# Editing a nanobody against a Pontiella MPN domain

An aspartate bordering a patch of nonpolar side chains marked this site on the target, an MPN domain-containing protein from Pontiella. All structures and effects here came from comparing computer predictions, and none was measured.

Target sequence: MVLRLETELMVRESEIDGTLITSPEHVENCLGELKSAAQECFCLLAINAKQRLIEKHIVSLGTLTSALVHPREVFRCLLMCSAASVILVHNHPSGDPAPSAEDIKITRQLVSAGEIMGIKVLDHVILGETALSLREAGLVKF

Starting nanobody: QVQLVESGGGLVQVGGSLRLSCVVSGSVSSTEIMGWYRQAPGKRREMVADITSSGSTYYAGSVKGRFTISRDNAKKTSYLQMNNVKPEDTGVYYCRLGGYLGYWGQGTQVTVSS

Modelled complex:
Amino acid sequence: MVLRLETELMVRESEIDGTLITSPEHVENCLGELKSAAQECFCLLAINAKQRLIEKHIVSLGTLTSALVHPREVFRCLLMCSAASVILVHNHPSGDPAPSAEDIKITRQLVSAGEIMGIKVLDHVILGETALSLREAGLVKF
Amino acid sequence: QVQLVESGGGLVQVGGSLRLSCVVSGSVSSTEIMGWYRQAPGKRREMVADITSSGSTYYAGSVKGRFTISRDNAKKTSYLQMNNVKPEDTGVYYCRLGGYLGYWGQGTQVTVSS
Repeated sequence: MVLRLETELMVRESEIDGTLITSPEHVENCLGELKSAAQECFCLLAINAKQRLIEKHIVSLGTLTSALVHPREVFRCLLMCSAASVILVHNHPSGDPAPSAEDIKITRQLVSAGEIMGIKVLDHVILGETALSLREAGLVKF
Repeated sequence: QVQLVESGGGLVQVGGSLRLSCVVSGSVSSTEIMGWYRQAPGKRREMVADITSSGSTYYAGSVKGRFTISRDNAKKTSYLQMNNVKPEDTGVYYCRLGGYLGYWGQGTQVTVSS
């Protein structure tokens, strides 16, 4: 579970609030600082019904596991800000954006939960030296 | 299948005006955002303007006050009125329909000359 205080400190509405996100490259530009982070960070880009970015949330710090990135916690964050859809983002400090088996597993779980909750998971973008979109790569069906 | 067709591009003198149009055909939600983006040689594609189905607009700082986006929901058309154009407005202008899972047009060239 990401610490609540840290989550509140990491969410800044003023710089990117209301932005329309149209590509994995735009995601990379919005969260470029994650590419240089020393540890894995799992982030949510919460998008409203008008397709505007409304919040960025850091959900987890450290190696991605289903215990740390549980649908219950992800969707609690998204419901609290009234998100209609979400883009999942995390970085690989190694620089290699290729997904691990756990990355794929977590992504599929969140996609399924999103279908039930009515909050569509649009993509999962992994930030290394370059950005890799799991949707564009065909690695997960969204 | 959804198709986006831009028109109205071309050569325009500095300080002049040009109006771009984008017609959407096919089955599309009436709630989709319509927008205009541009790409100058050697640069990334950047947002110029967008407009919601209810008419709310958003502009890049570099064009605010000079460009106006509008739409006609019945005709599935968006318009970009470009006034007081500058050399830095030169580029290929792309129509966009929707957000992350949206569609692009083929683009129309706008060239600003002195």

Residues are numbered sequentially along each chain, not by an antibody scheme. The aspartate was the target's Asp123, and it faced the binder's third recognition loop, CDR3.

1. The first variant changed tyrosine 58 to glutamine in CDR2, and glycine 98 to phenylalanine and glycine 99 to leucine in CDR3. Tyr58 had grazed the target's Arg52, Gly98 had brushed its Leu20 and Gln51, and Gly99's backbone had hydrogen-bonded to Gln51. The predicted grip was far looser than the starting design's. No reliable complex emerged. Bulk replacing the glycines may have crowded the loop, though no edit was isolated.

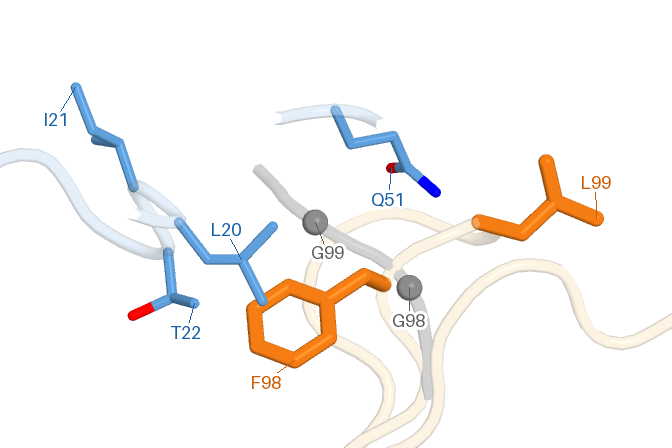
Glycine 99 to leucine and glycine 98 to phenylalanine, overlaid on the earlier pose near target Leu20 and Gln51, with old side chains gray, new ones orange and target residues blue. These views use one predicted model apiece and draw its polar contacts as dashes; the text follows the consensus of the predictions, so the two can differ.

2. Glutamate 32 to tryptophan in CDR1 came with tyrosine 100 to serine in CDR3. Glu32 had skimmed the target's Gln51. Tyr100 had packed against the target's Ile21, Thr22, Ser23, Pro24, Ile87, Leu122 and Asp123, hydrogen-bonding to Asp123 and, backbone to backbone, to Ile21. Once edited, the binder was predicted to hold far more loosely. Its placement was uncertain, plausibly because serine could not fill the ring's space.

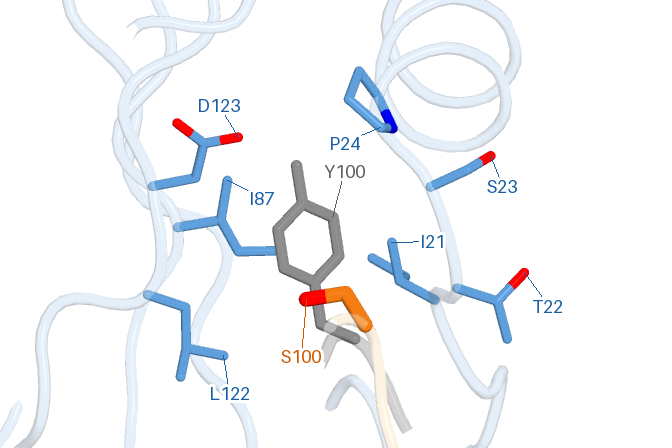
Tyrosine 100 to serine, overlaid on the earlier pose by target Ile21, Ile87 and Asp123.

3. This variant combined isoleucine 33 to proline in CDR1, isoleucine 51 to threonine in CDR2 and leucine 101 to isoleucine in CDR3. Ile33 had rested on the target's Leu20 and Leu101 on its Leu122 and Arg135, while Ile51 had no stable contact. Predicted recognition improved, and this became the working design. Pro33 met the target's Leu20 and Gln51, Ile101 kept only Arg135, and Thr51 stayed uninvolved. The binder's Tyr58 gained a hydrogen bond to the target's Asp17. Proline may have steadied CDR1, but the edits shared the credit.

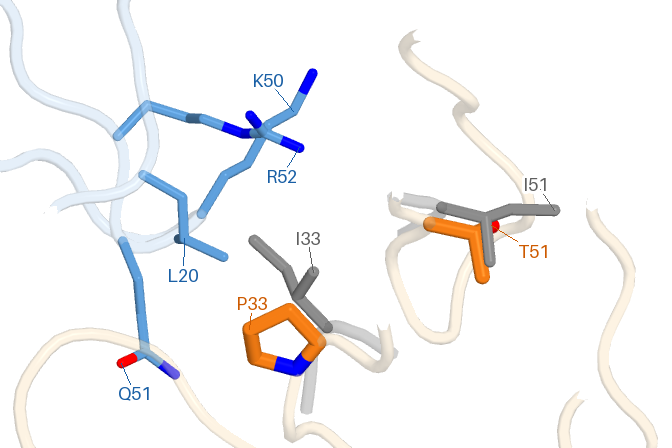
Isoleucine 33 to proline and isoleucine 51 to threonine, with target Leu20 and Gln51.

4. Threonine 52 to asparagine replaced a CDR2 residue with no lasting target contact. The binder was expected to bind better, and the edit was kept. Asn52 only grazed the target's Lys50, too little to explain the gain.

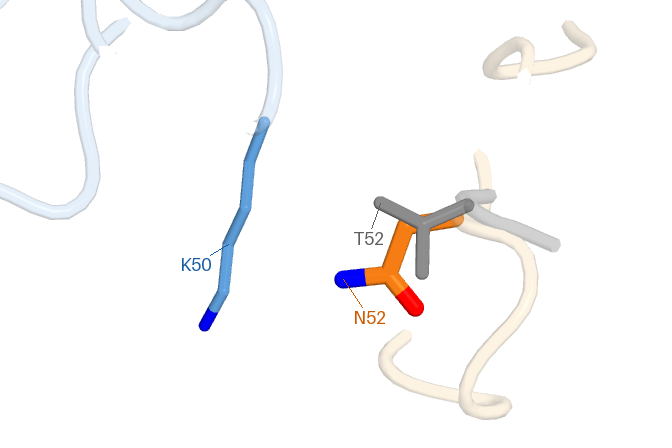
Threonine 52 to asparagine, near target Lys50.

5. Proline 33 to isoleucine was paired with threonine 57 to alanine in CDR2. Pro33 had lain against the target's Leu20 and Gln51, and Thr57 had touched nothing consistently. Predicted binding worsened. Ile33 kept proline's partners and Ala57 found none, but the binder's Glu32 lost a hydrogen bond to Gln51, hinting at a shift in CDR1.

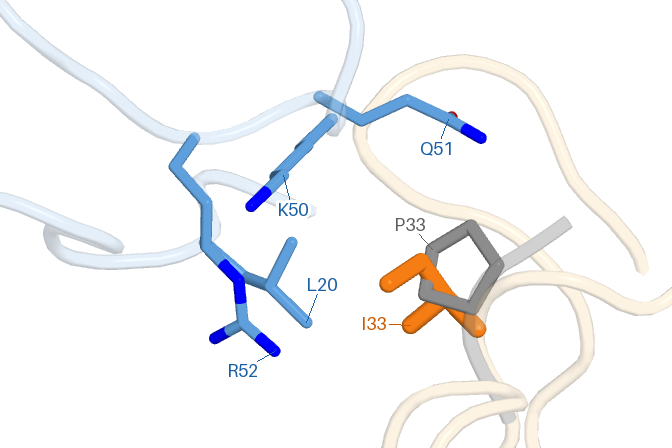
Proline 33 to isoleucine, beside target Leu20 and Gln51.

6. Proline 33 to isoleucine returned with aspartate 50 to tyrosine in CDR2 and tyrosine 100 to phenylalanine. Pro33 and Asp50 had both touched the target's Leu20, Asp50 had formed a salt bridge with its Arg52, and Tyr100 had bonded to its Asp123. The modelled grip was much looser than the working design's, with no dependable pose. Losing either Asp50's charge or Tyr100's hydroxyl could have contributed.

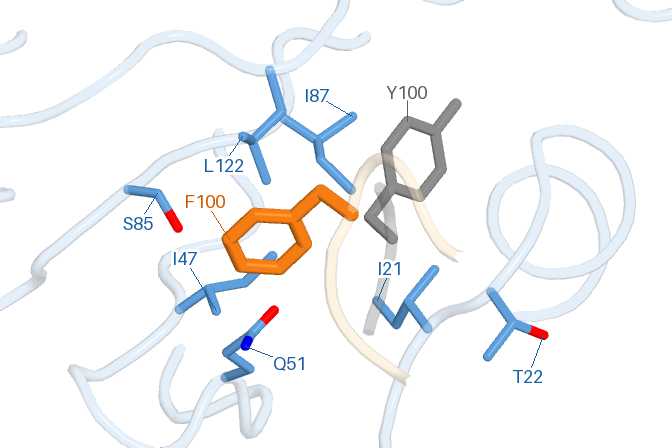
Tyrosine 100 to phenylalanine, overlaid on the earlier pose by target Ile21, Ile87 and Leu122.

7. Here the edits were proline 33 to leucine, tyrosine 58 to phenylalanine and glycine 99 to leucine. Pro33 and Gly99 had both met the target's Gln51, and Tyr58 had packed on its Asp17 and Arg52, bonding to Asp17. The binder was predicted to grip far more loosely and could not be placed with confidence. Phenylalanine lacks the hydroxyl for that bond, and leucine may not have fitted at 99.

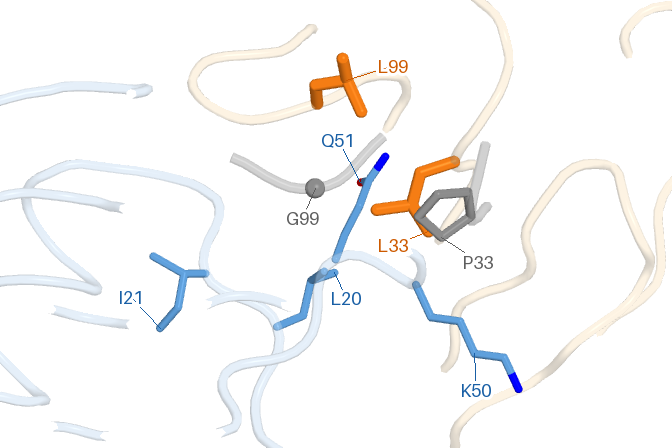
Glycine 99 to leucine and proline 33 to leucine, near target Leu20 and Gln51.

8. Tyrosine 100 to valine, made alone, removed the ring that had stretched across the target's Ile21, Ile87 and Leu122. Computed recognition was far poorer, and no convincing complex formed. Short, branched valine probably could neither cover that patch nor replace the bond to Asp123.

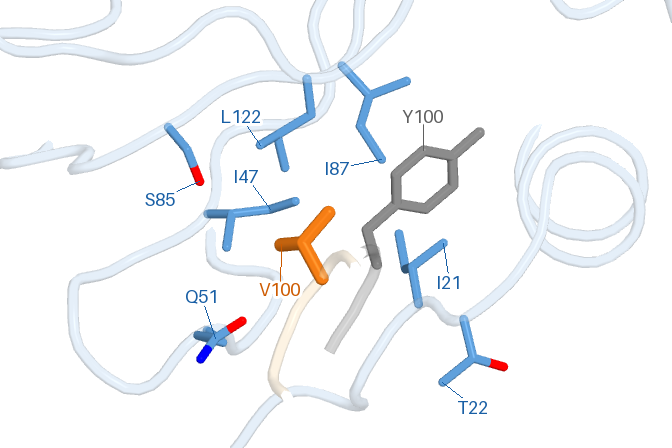
Tyrosine 100 to valine, overlaid on the earlier pose by target Ile21, Ile87 and Leu122.

9. Glycine 99 to arginine, tyrosine 100 to phenylalanine and isoleucine 101 to leucine altered a CDR3 stretch that had touched the target's Gln51, the patch by Asp123, and Arg135. The variant was expected to bind much worse, and its pose was unresolved. Arginine may have crowded the loop, so the missing hydroxyl's cost remained unknown.

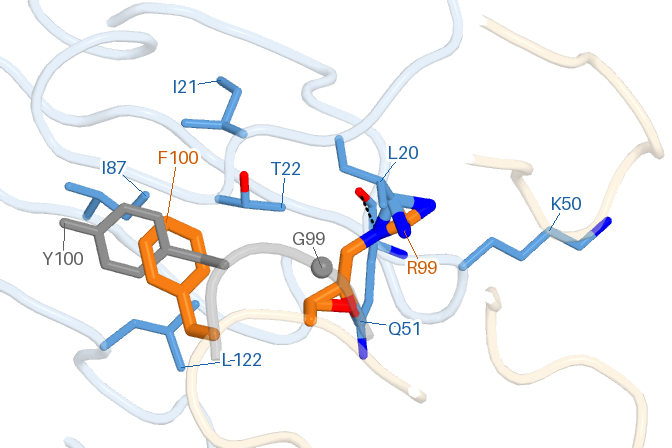
Tyrosine 100 to phenylalanine and glycine 99 to arginine, with target Ile21, Gln51 and Leu122.

10. Glycine 98 to glutamate and glycine 99 to threonine added side chains where the backbone had passed the target's Leu20 and Gln51. Predicted binding fell sharply, leaving no trustworthy pose. With polar replacements faring like the nonpolar ones, the loop probably needed glycine's small size or backbone freedom at one or both positions.

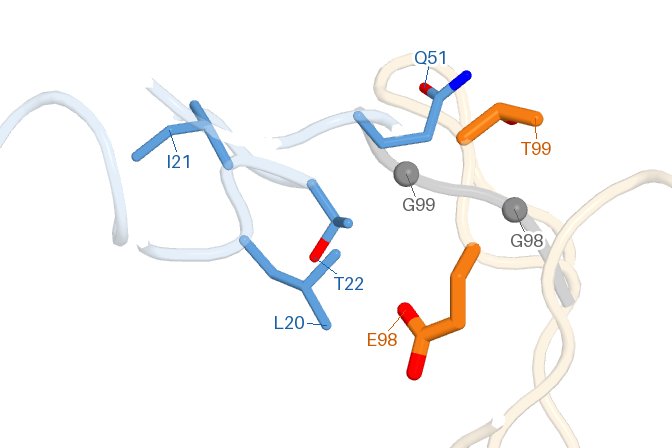
Glycine 99 to threonine and glycine 98 to glutamate, near target Leu20 and Gln51.

11. Tyrosine 58 to arginine replaced the ring lying against the target's Asp17 and Arg52. The predicted grip was looser than before. Arg58 hydrogen-bonded to the backbone of the target's Asp17 and Gly18 and packed on Gly18, Thr19 and Arg52. Repulsion from the nearby positive Arg52 likely offset these contacts.

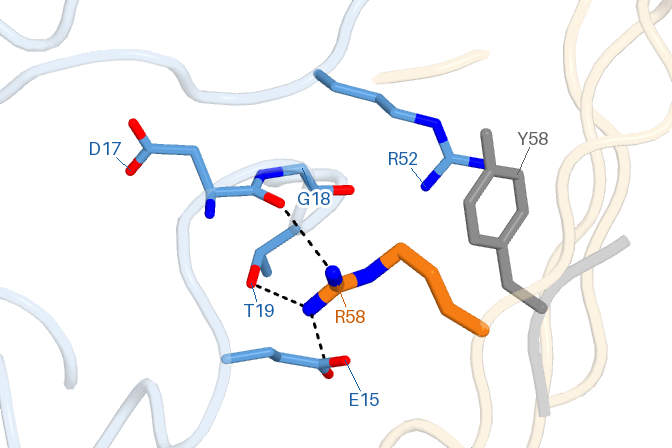
Tyrosine 58 to arginine, among target Asp17, Gly18, Thr19 and Arg52.

12. Tyrosine 100 to isoleucine again exchanged the residue spanning the target's Ile21, Leu122 and Asp123. So edited, the binder was modelled to hold far more loosely, with no settled pose. As with valine, nonpolar character seemed insufficient without tyrosine's reach, flat ring or hydroxyl.

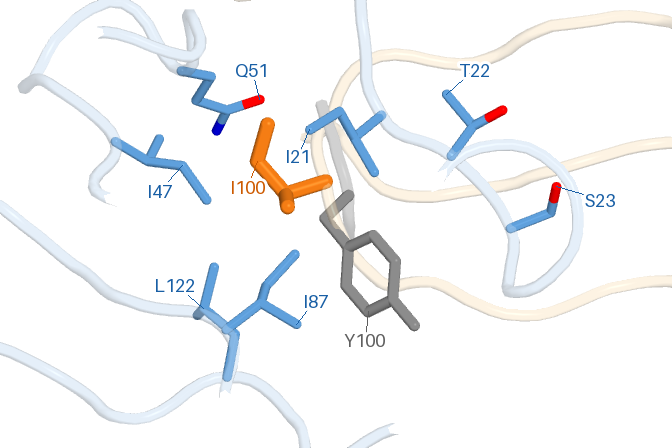
Tyrosine 100 to isoleucine, by target Ile21, Ile87 and Leu122.

13. Asparagine 52 to threonine, serine 54 to aspartate and tyrosine 58 to glutamate all lay in CDR2. Asn52 had brushed the target's Lys50, Ser54 had no regular partner, and Tyr58 had engaged the target's Asp17 and Arg52. Predicted recognition was much poorer, and the complex was ill defined. Undoing the asparagine edit and losing the ring were both possible causes.

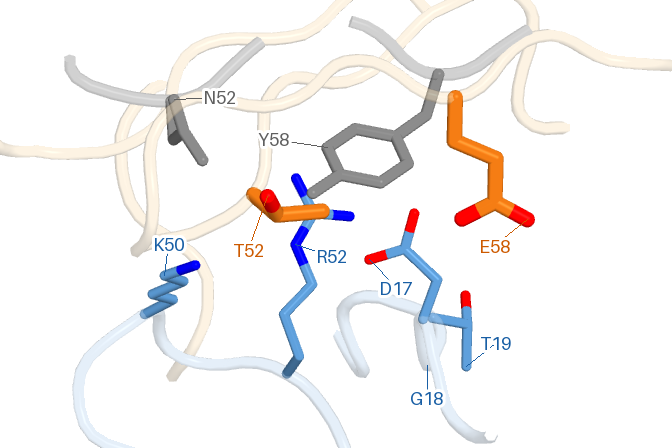
Tyrosine 58 to glutamate and asparagine 52 to threonine, overlaid on the earlier pose near target Asp17, Lys50 and Arg52.

14. Tyrosine 58 to glutamate was then made alone, giving up the ring's contacts with the target's Asp17 and Arg52. Binding was expected to be far worse. Glu58 formed a salt bridge with Arg52, but the binder's framework Arg44 lost its hydrogen bond to the target's Asn29. Neither charge at 58 matched tyrosine, suggesting that its packing and bond to Asp17 mattered more.

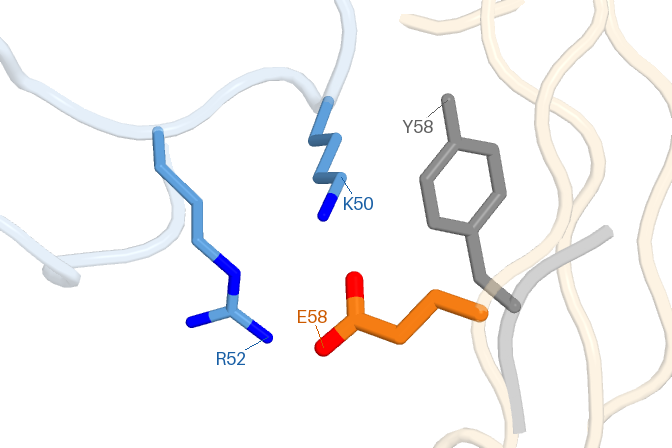
Tyrosine 58 to glutamate near target Lys50 and Arg52, with the old binder overlaid on the new pose.

15. Proline 33 to isoleucine, now by itself, replaced the ring resting on the target's Leu20 and Gln51. Computed binding worsened. Ile33 touched the same residues, yet the binder's Glu32 again lost its bond to Gln51. Proline's constrained backbone probably helped position that neighbor.

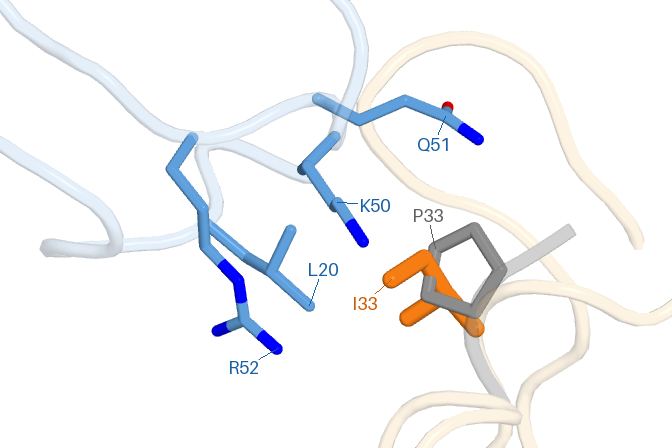
Proline 33 to isoleucine, against target Leu20 and Gln51.

16. Serine 54 to aspartate and threonine 57 to alanine changed CDR2 residues that had no persistent target contacts. The predicted grip was tighter, and both edits entered the working design. Asp54 formed a salt bridge with the target's Lys50, the binder's Asn52 gained a hydrogen bond to the target's Arg52, and Ala57 remained free. Charge pairing was the likeliest reason, although neither edit was tested alone.

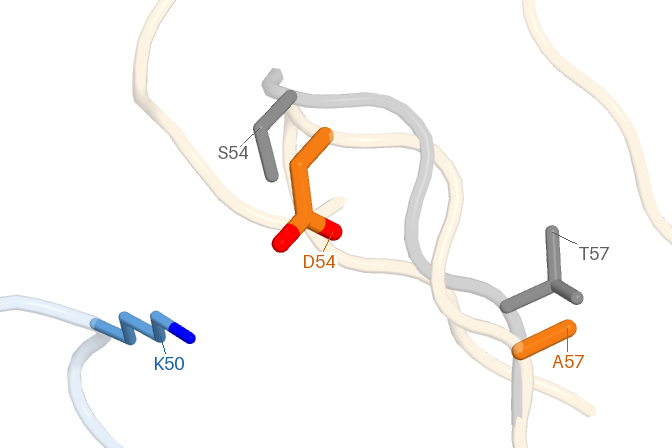
Serine 54 to aspartate and threonine 57 to alanine, with target Lys50.

17. Arginine 96 to threonine and tyrosine 100 to arginine altered CDR3 residues that had both packed on the target's Thr22, with Tyr100 also covering the nonpolar patch. The binder was predicted to grip far more loosely, and no credible pose resulted. Arginine's charge probably suited that patch poorly, though the edit at 96 may also have hurt.

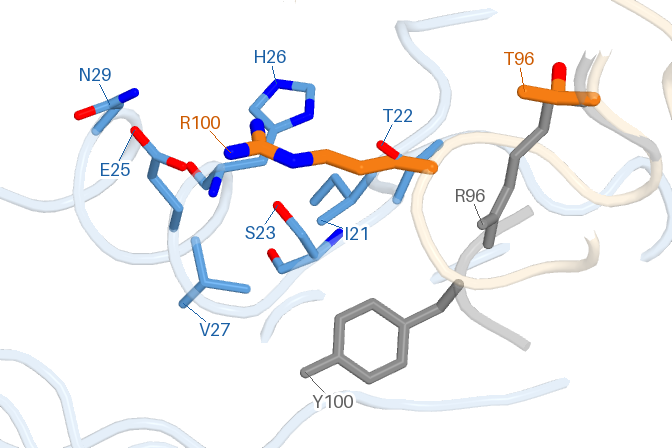
Tyrosine 100 to arginine and arginine 96 to threonine, overlaid on the earlier pose near target Ile21, Thr22 and Glu25.

The best design was variant 16, with a confidently modelled interface and far better predicted binding than the start. It carried Pro33, Thr51, Asn52, Asp54, Ala57 and Ile101.

Final nanobody: QVQLVESGGGLVQVGGSLRLSCVVSGSVSSTEPMGWYRQAPGKRREMVADTNSDGSAYYAGSVKGRFTISRDNAKKTSYLQMNNVKPEDTGVYYCRLGGYIGYWGQGTQVTVSS

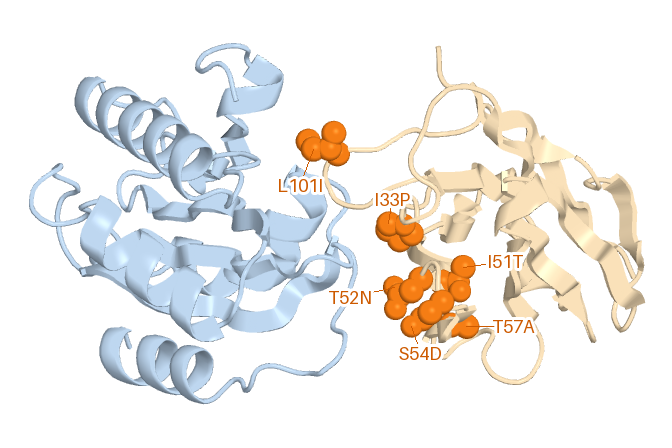
The final complex, with the target pale blue, the binder pale orange and side chains differing from the start as orange spheres.

The predictions favored a binder with tyrosine at 100, covering the target's Ile21, Ile87 and Leu122 and bonding to Asp123, preceded by glycines at 98 and 99. They favored proline at 33 against the target's Leu20 and Gln51, with Glu32 bonding to Gln51. In CDR2, they favored acidic Asp50 and Asp54 opposite the target's Arg52 and Lys50 respectively, with neutral hydrogen bonders, Asn52 and Tyr58, at its Asp17 and Arg52. They argued against aliphatic replacements at 100, either charge at 58 and isoleucine at 33. Side chains at 98 and 99 also looked unwise, though these were tried only in combination.